# Designing a minibinder against stage 0 sporulation protein M

The target is stage 0 sporulation protein M from Kurthia, possibly a single domain of it.

Target sequence: MYTTKIVKDEMEITTIVDQAEVAFGENLSGTVYIEGCEDEAKIDFIQLEVVRKDRITGDEKTLLKHDIQMVGNVKSKQAEMIVFEIVPDDRWMEEPTTSELILRTSLQLFGEEIMRAEDNFVYNNQ

The starting binder has 75 residues: MKQVMKLLRRRYYRLTDDNGNTFYVKATVYEVIYFDDDGKIRSKYILTTEYREDDDDDDLEDLVFKLFRKIIREL

Folding the sequences together gives this model.
């Protein structure tokens, strides 16, 4: 199971992936949940990144960015759900024995440092 | 409070930098209809952009944000 969370004050940003082991040719899909956001105008953007990371050196290469921006204000404790589907490309299979794939969520609030949460997923060509 | 999220538009844009390189961006617009704290029906938009990162293009993110602003103005 893939679940990551960014917590700021009472706000929580949760990324849930439908299948953390993604079959060859299938999309990486899931949902970003926003809870406890009293003033959605504070959110500049939420970004999802697919990153390849070398297991030994820790070197990272961002393969893809999926940006999310809200236009308008929501003042509610109700969860907001934003679905995503990310189409793989040929780079997801590169260096499968020495690297891992990461889905990283970034939250940029206006006037603040960017916050991130991430975990591995598997793109299976085996 | 429940919300209804409706896909309004999904388009693929080709962006060109100053060097003539082309980039492909998928842009999706959702309309979200919800009840505010006073119980009134409101709407807003969620706009997503998705693109491949290339280490050699310093300007791609700026081009994508310009596209984002253009689409927002059209809503």
């Amino acid at each position: 199971m893939y679940t990551t969370k960014i917590v700021k004050d009472e706000m929580e940003i949760t990324t849930i992936v439908d299948q953390a082991e993604v079959a060859f040719g299938e999309n990486l899909s899931g949902t970003v949940y926003i809870e406890g956001c009293e003033d959605e105008a504070k959110i500049d953007f939420i970004q999802l990144e697919v990153v390849r990371k070398d297991r030994i050196t820790g070197d990272e290469k961002t393969l893809l960015k999926h940006d999310i921006q809200m236009v308008g204000n929501v003042k509610s404790k109700q969860a907001e759900m934003i679905v995503f589907e990310i189409v793989p490309d040929d780079r997801w299979m590169e260096e499968p024995t020495t690297s891992e794939l990461i889905l990283r969520t970034s939250l940029q609030l206006f006037g603040e440092e960017i916050m991130r949460a991430e975990d591995n997923f598997v793109y299976n060509n085996q | 409070m429940k919300q209804v999220m409706k896909l309004l538009r999904r388009r693929y844009y080709r962006l060109t930098d100053d060097n003539g390189n082309t980039f492909y961006v998928k842009a999706t617009v959702y309309e979200v209809i919800y009840f505010d704290d006073d119980g009134k029906i409101r709407s807003k938009y969620i706009l997503t952009t998705e693109y491949r990162e290339d280490d050699d293009d310093d300007d791609l993110e700026d081009l994508v944000f310009k596209l984002f602003r253009k689409i927002i103005r059209e809503l």

The site centres on the target strand from Lys61 to Val71, which pairs backbone to backbone with the binder's third strand, and extends to the region from Gln78 to Arg91. All structures and binding outcomes here are computed, not measured.

## 1. K44N

Q: Is K44N predicted to raise, lower or preserve binding to the target?

A: Preserve it, so the starting design stays. Lys44, on the binder's third strand, forms salt bridges with target Glu40 and Glu80. Asparagine instead hydrogen-bonds to the Val71 backbone and rests against Gly72 and Val74, apparently an even trade.

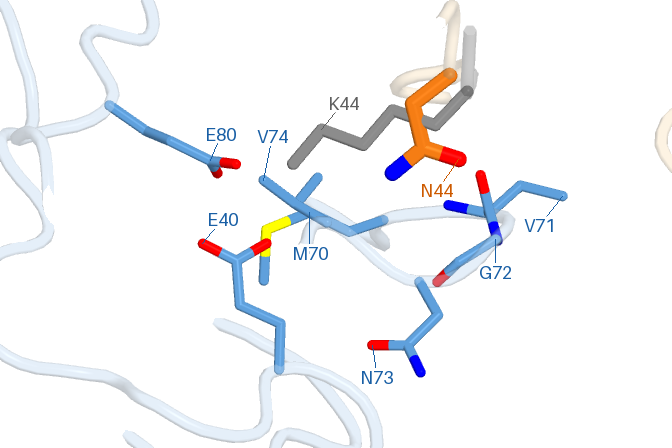
K44N near target Glu40, Val71 and Glu80, with the old side chain gray, the new one orange and target residues blue. Throughout, dashed lines are the polar contacts of just the one model drawn; only those that persist from model to model count as bonds in the text.

## 2. E50Q

Q: Would the E50Q variant be expected to bind more weakly than the best design so far, or more strongly?

A: More strongly, and it is carried forward. On the third strand, Glu50 touches target Leu64 and hydrogen-bonds to His66. Glutamine does both, adding contact with Ile86 and hydrogen bonds to the backbone of Glu85 and Val87. Its neutral amide can donate hydrogen bonds where a carboxylate cannot, which may help. Binder Asp55 also gains a salt bridge with target Lys61.

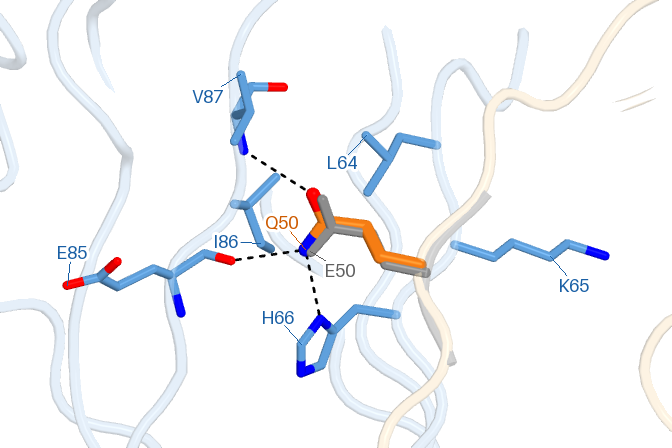
E50Q among target Leu64, His66, Glu85, Ile86 and Val87.

## 3. K26Y+K44R+Y51L

Q: For predicted binding, is K26Y+K44R+Y51L an upgrade or a downgrade?

A: A large downgrade. Tyr26, on the second strand, settles against target Val87, and Arg44 keeps lysine's salt bridges. Leu51 preserves third-strand pairing but loses tyrosine's packing on target Lys65 and hydrogen bond to Asp67. Binder Gln50 also loses its bonds to His66 and Glu85. These losses may explain the drop, but no single mutation can be blamed.

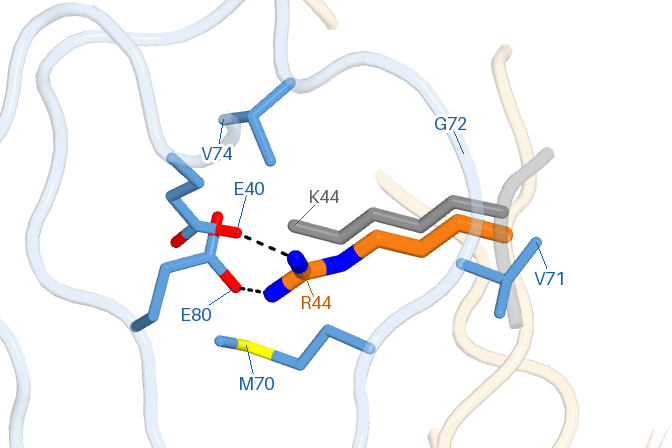
K44R near target Glu40, Val74 and Glu80.

## 4. E53I

Q: Should we expect E53I to raise, lower or preserve binding?

A: Raise it, making this the best design so far. Glu53, in the loop after the third strand, lies against target Thr62 and Lys65, while its backbone bonds to Leu63 and Arg91. Isoleucine retains all this and adds packing on Leu63. An uncharged side chain may sit more comfortably here. Elsewhere, binder Gln3 gains a hydrogen bond to the target's Met81 backbone, and the Asp55 salt bridge disappears.

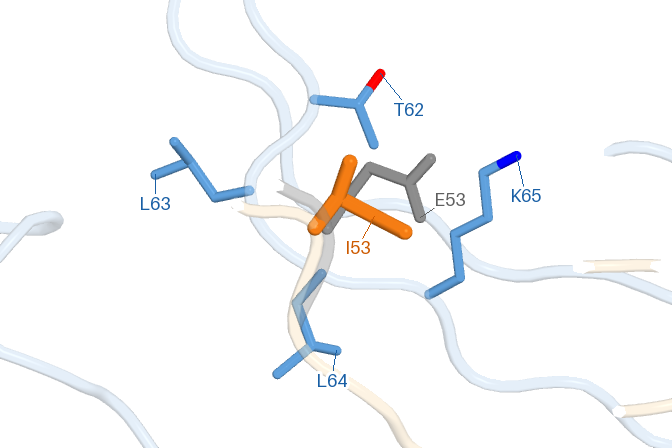
E53I beside target Thr62, Leu63 and Lys65.

## 5. R52N

Q: Is the R52N variant predicted to bind more weakly than the best design so far, or more strongly?

A: Far more weakly. Arg52, on the third strand, forms a salt bridge with target Asp89, despite lying near the like-charged Arg91. With asparagine, no reliable complex emerges. The shorter, neutral side chain presumably cannot replace arginine's reach and charge.

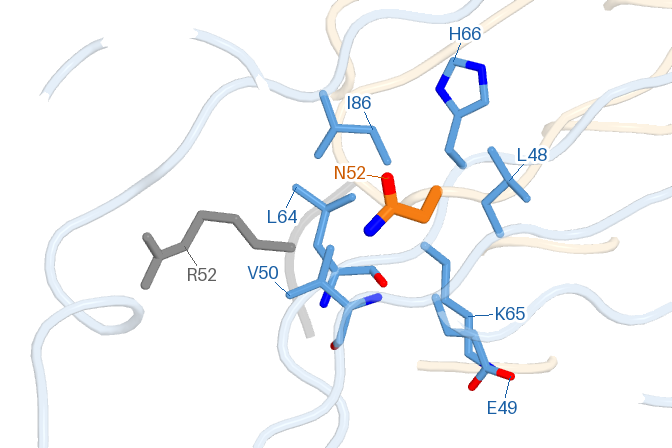
R52N laid onto the earlier design's pose, near target Leu64, His66 and Ile86.

## 6. Q50H

Q: Is Q50H a modelled upgrade or downgrade for binding?

A: A downgrade. Histidine keeps glutamine's contacts with target Leu64, Ile86 and His66 but loses the backbone hydrogen bonds to Glu85 and Val87. Binder Thr48 also slips off His66. The rigid ring may fit this spot less well than a flexible amide.

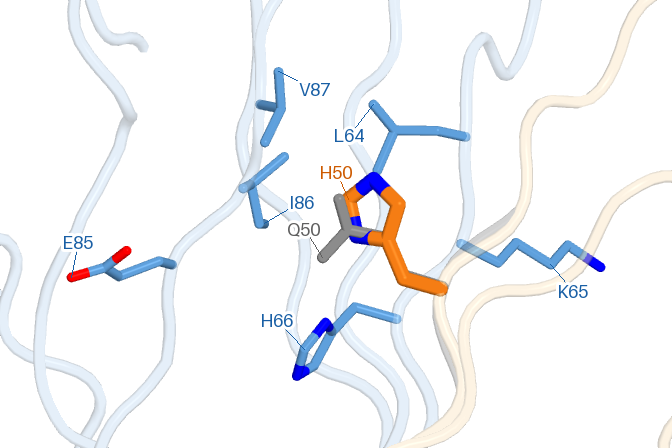
Q50H among target Leu64, His66, Glu85 and Val87.

## 7. Y34F+F35E+R52N

Q: Does Y34F+F35E+R52N raise, lower or preserve predicted binding?

A: It lowers it sharply. Beforehand, the second strand's Tyr34 rests on target Val74 and Phe35 grazes Gln78; afterwards, the binder cannot be placed with confidence. R52N has that effect alone, so losing Arg52 is a sufficient explanation.

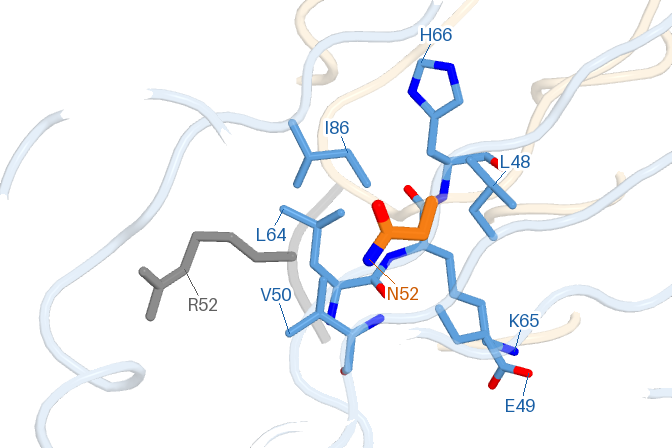
R52N laid onto the earlier design's pose, near target Leu64, Lys65 and His66.

## 8. Y34F

Q: Would Y34F alone be expected to bind more weakly than the best design so far, or more strongly?

A: Probably neither, and it is not kept. Phenylalanine lies against target Val74 just as tyrosine does, suggesting that the hydroxyl contributes little.

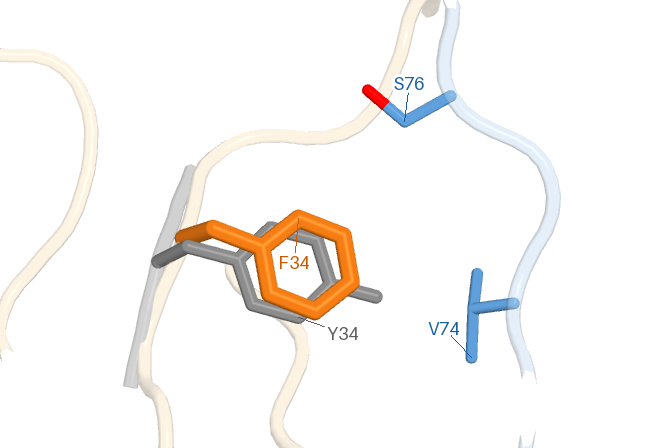
Y34F beside target Val74 and Ser76.

## 9. I53Y

Q: For computed binding, is I53Y an upgrade or a downgrade?

A: Neither; a sideways move, so isoleucine stays. Tyrosine keeps the backbone bonds and the packing on target Thr62 and Lys65, but gives up the packing on Leu63. That contact therefore seems dispensable. What both residues share, compared with the original glutamate, is a largely nonpolar, uncharged side chain.

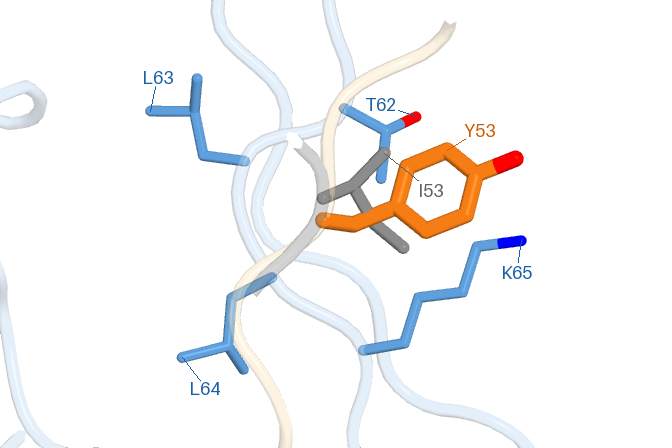
I53Y beside target Thr62, Leu63 and Lys65.

## 10. Q50S+E61T+F65M

Q: Is Q50S+E61T+F65M predicted to raise, lower or preserve binding?

A: Preserve it, and the best design so far stands. Ser50 loses glutamine's hydrogen bonds and only brushes the target. On the binder's helix, Thr61 gives up the salt bridge to target Lys65, while Met65, like phenylalanine, hardly reaches Gln69. The contacts do not explain the level result, which warns against blaming histidine's decline at position 50 solely on lost hydrogen bonds.

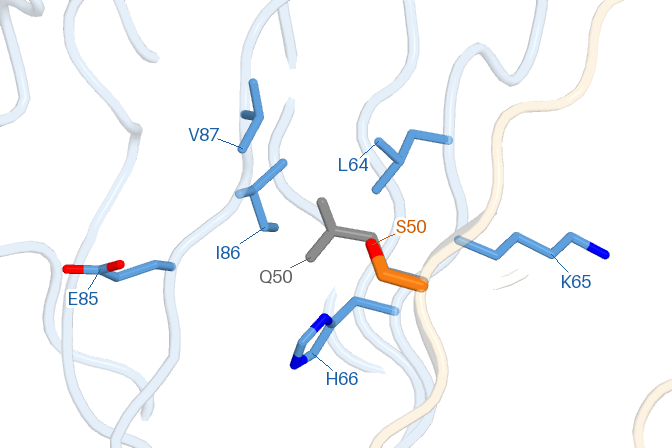
Q50S near target Leu64, His66 and Ile86.

## 11. R9S+D54E+F68R

Q: Would R9S+D54E+F68R be expected to bind more weakly than the best design so far, or more strongly?

A: More strongly, and all three mutations are carried forward. Position 9, on the first strand, makes no lasting target contact either way. In the loop, Glu54 loses aspartate's salt bridge with target Arg91. On the helix, Phe68 lies against target Gln69 and Val71, whereas arginine forms a salt bridge with Asp67 and a hydrogen bond with Gln69. Binder Ile72 also gains contact with Gln69. Matching these polar residues plausibly drives the gain, although F68R is not tested alone.

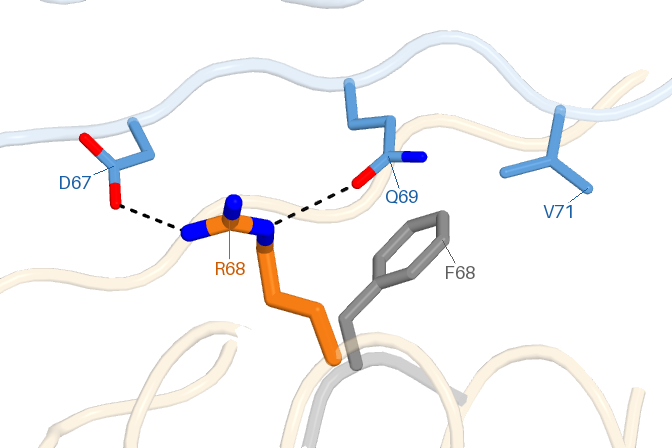
F68R beside target Asp67, Gln69 and Val71.

## 12. M5K+Y34F+E61D

Q: For predicted binding, is M5K+Y34F+E61D an upgrade or a downgrade?

A: A steep downgrade, with no dependable complex. Before the change, Met5 on the first strand skims target Met81, Tyr34 skims Asn73, and Glu61 forms a salt bridge with Lys65. Aspartate might be too short for that bridge, but this variant cannot separate the mutations.

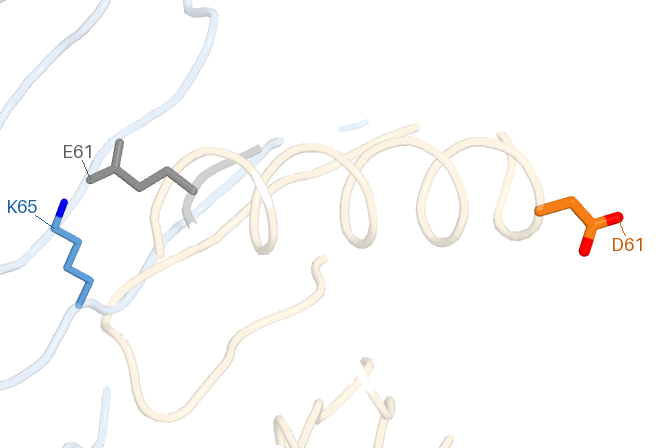
E61D laid onto the earlier design's pose, beside target Lys65.

## 13. Y34F

Q: Should we expect Y34F to raise, lower or preserve binding in the current design?

A: Preserve it, so tyrosine stays. The ring goes from light contact with target Asn73 to resting on Val74. Either aromatic residue seems adequate at this edge.

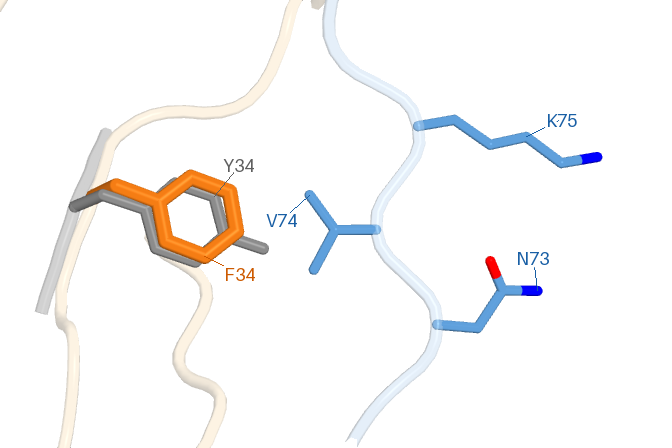
Y34F near target Asn73, Val74 and Lys75.

## 14. M5K

Q: Is M5K alone predicted to bind more weakly than the best design so far, or more strongly?

A: Far more weakly, with no trustworthy placement of the binder. This mutation is enough to account for variant 12. Methionine's slight contact with target Met81 does not explain so large an effect; perhaps a charge is unwelcome near Met81 and Ile82, or it disturbs the binder's fold.

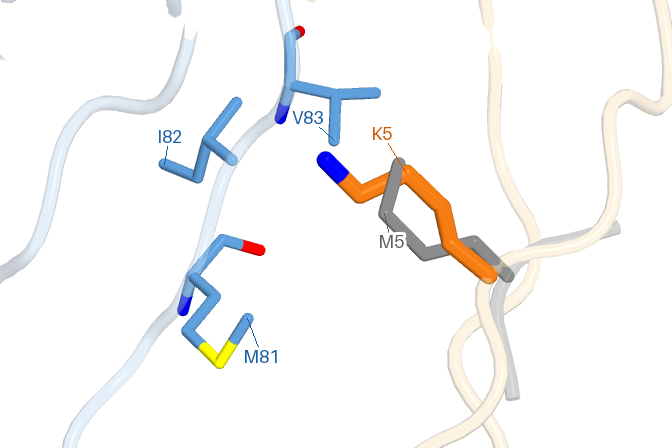
M5K laid onto the earlier design's pose, near target Met81, Ile82 and Val83.

## 15. R52N

Q: In the current design, is R52N a modelled upgrade or downgrade for binding?

A: Again a large downgrade. Arg52 still lies against target Asp89 and forms its salt bridge, and asparagine again leaves the complex uncertain. The intervening gains apparently cannot compensate.

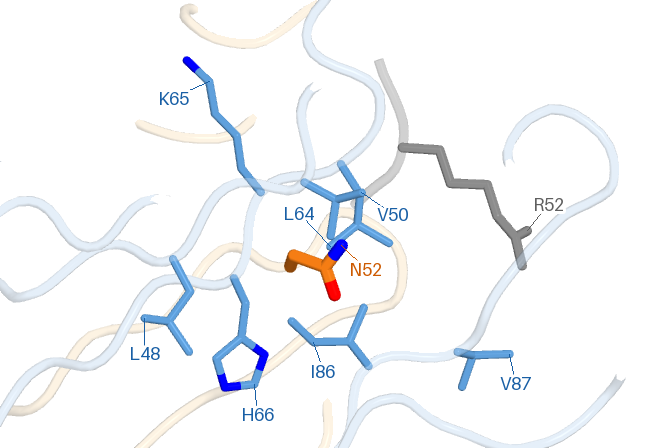
R52N laid onto the earlier design's pose, near target Leu64, Ile86 and Val87.

## 16. Q3R

Q: Does Q3R raise, lower or preserve predicted binding?

A: It lowers it greatly. Gln3, in the binder's opening loop, hydrogen-bonds to the backbone of target Met81. Arginine yields no convincing complex, even with the acidic Glu80 nearby. Earlier designs manage without that bond, so the added length or charge may be the problem.

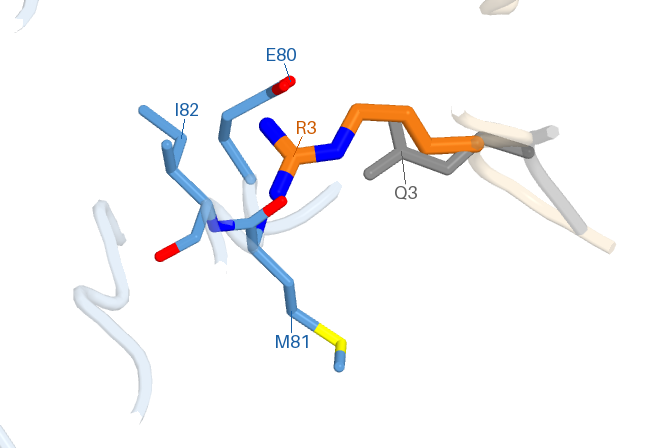
Q3R laid onto the earlier design's pose, near target Glu80, Met81 and Ile82.

## 17. F35E

Q: Would F35E be expected to bind more weakly than the best design so far, or more strongly?

A: Probably neither, and it is not kept. Both side chains only graze target Gln78, which may be why such different chemistry is tolerated. Binder Ile72 loses contact with Gln69 at no evident cost.

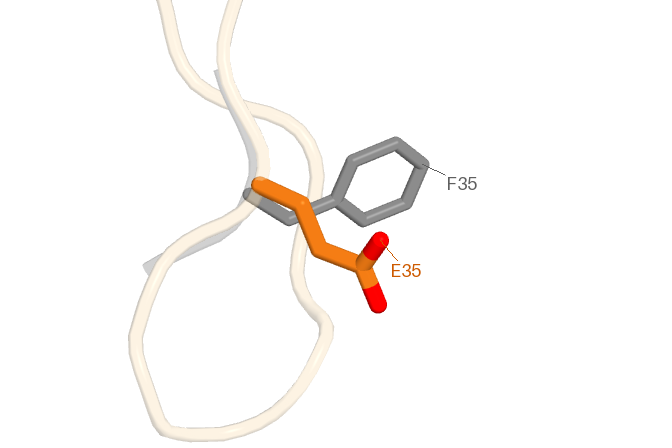
F35E, with no target residue close enough to be drawn.

## What this target wants from a binder

The best design overall carries R9S+E50Q+E53I+D54E+F68R. It is predicted to bind far better than the starting design, with a confidently modelled interface.

Final sequence: MKQVMKLLSRRYYRLTDDNGNTFYVKATVYEVIYFDDDGKIRSKYILTTQYRIEDDDDDLEDLVFKLRRKIIREL

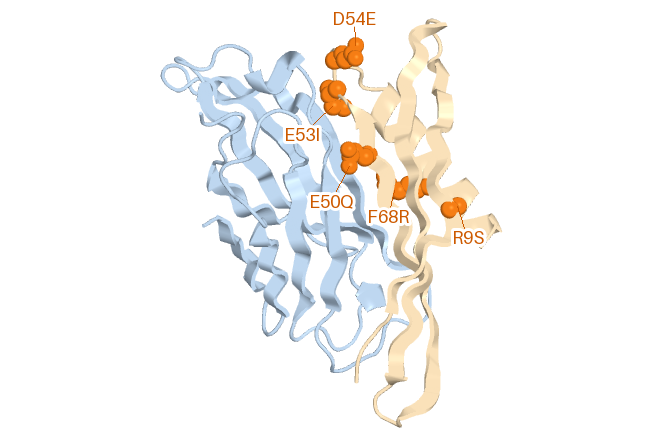
The final complex, with the target pale blue, the binder pale orange and side chains that differ from the start as orange spheres.

The predictions favor a binder whose residues 45 to 53 pair with the target strand from Val71 back to Leu63, with Ile46 against target Ile82 and Thr48 against His66 and Ile68. Along this strand they favor arginine at 52 for target Asp89, glutamine over glutamate or histidine at 50, and an uncharged, bulky residue such as isoleucine or tyrosine at 53. On the helix, the favored design offers Arg68 to target Asp67 and Gln69, and Ile72 to Gln69 and Val71.

Positions 34, 35 and 44 tolerate the single substitutions tried. The predictions argue against shortening Arg52 to asparagine, placing positive charges at binder positions 3 or 5, and combining K26Y+K44R+Y51L. Even a residue with little visible contact, such as Met5, can matter greatly to the modelled complex.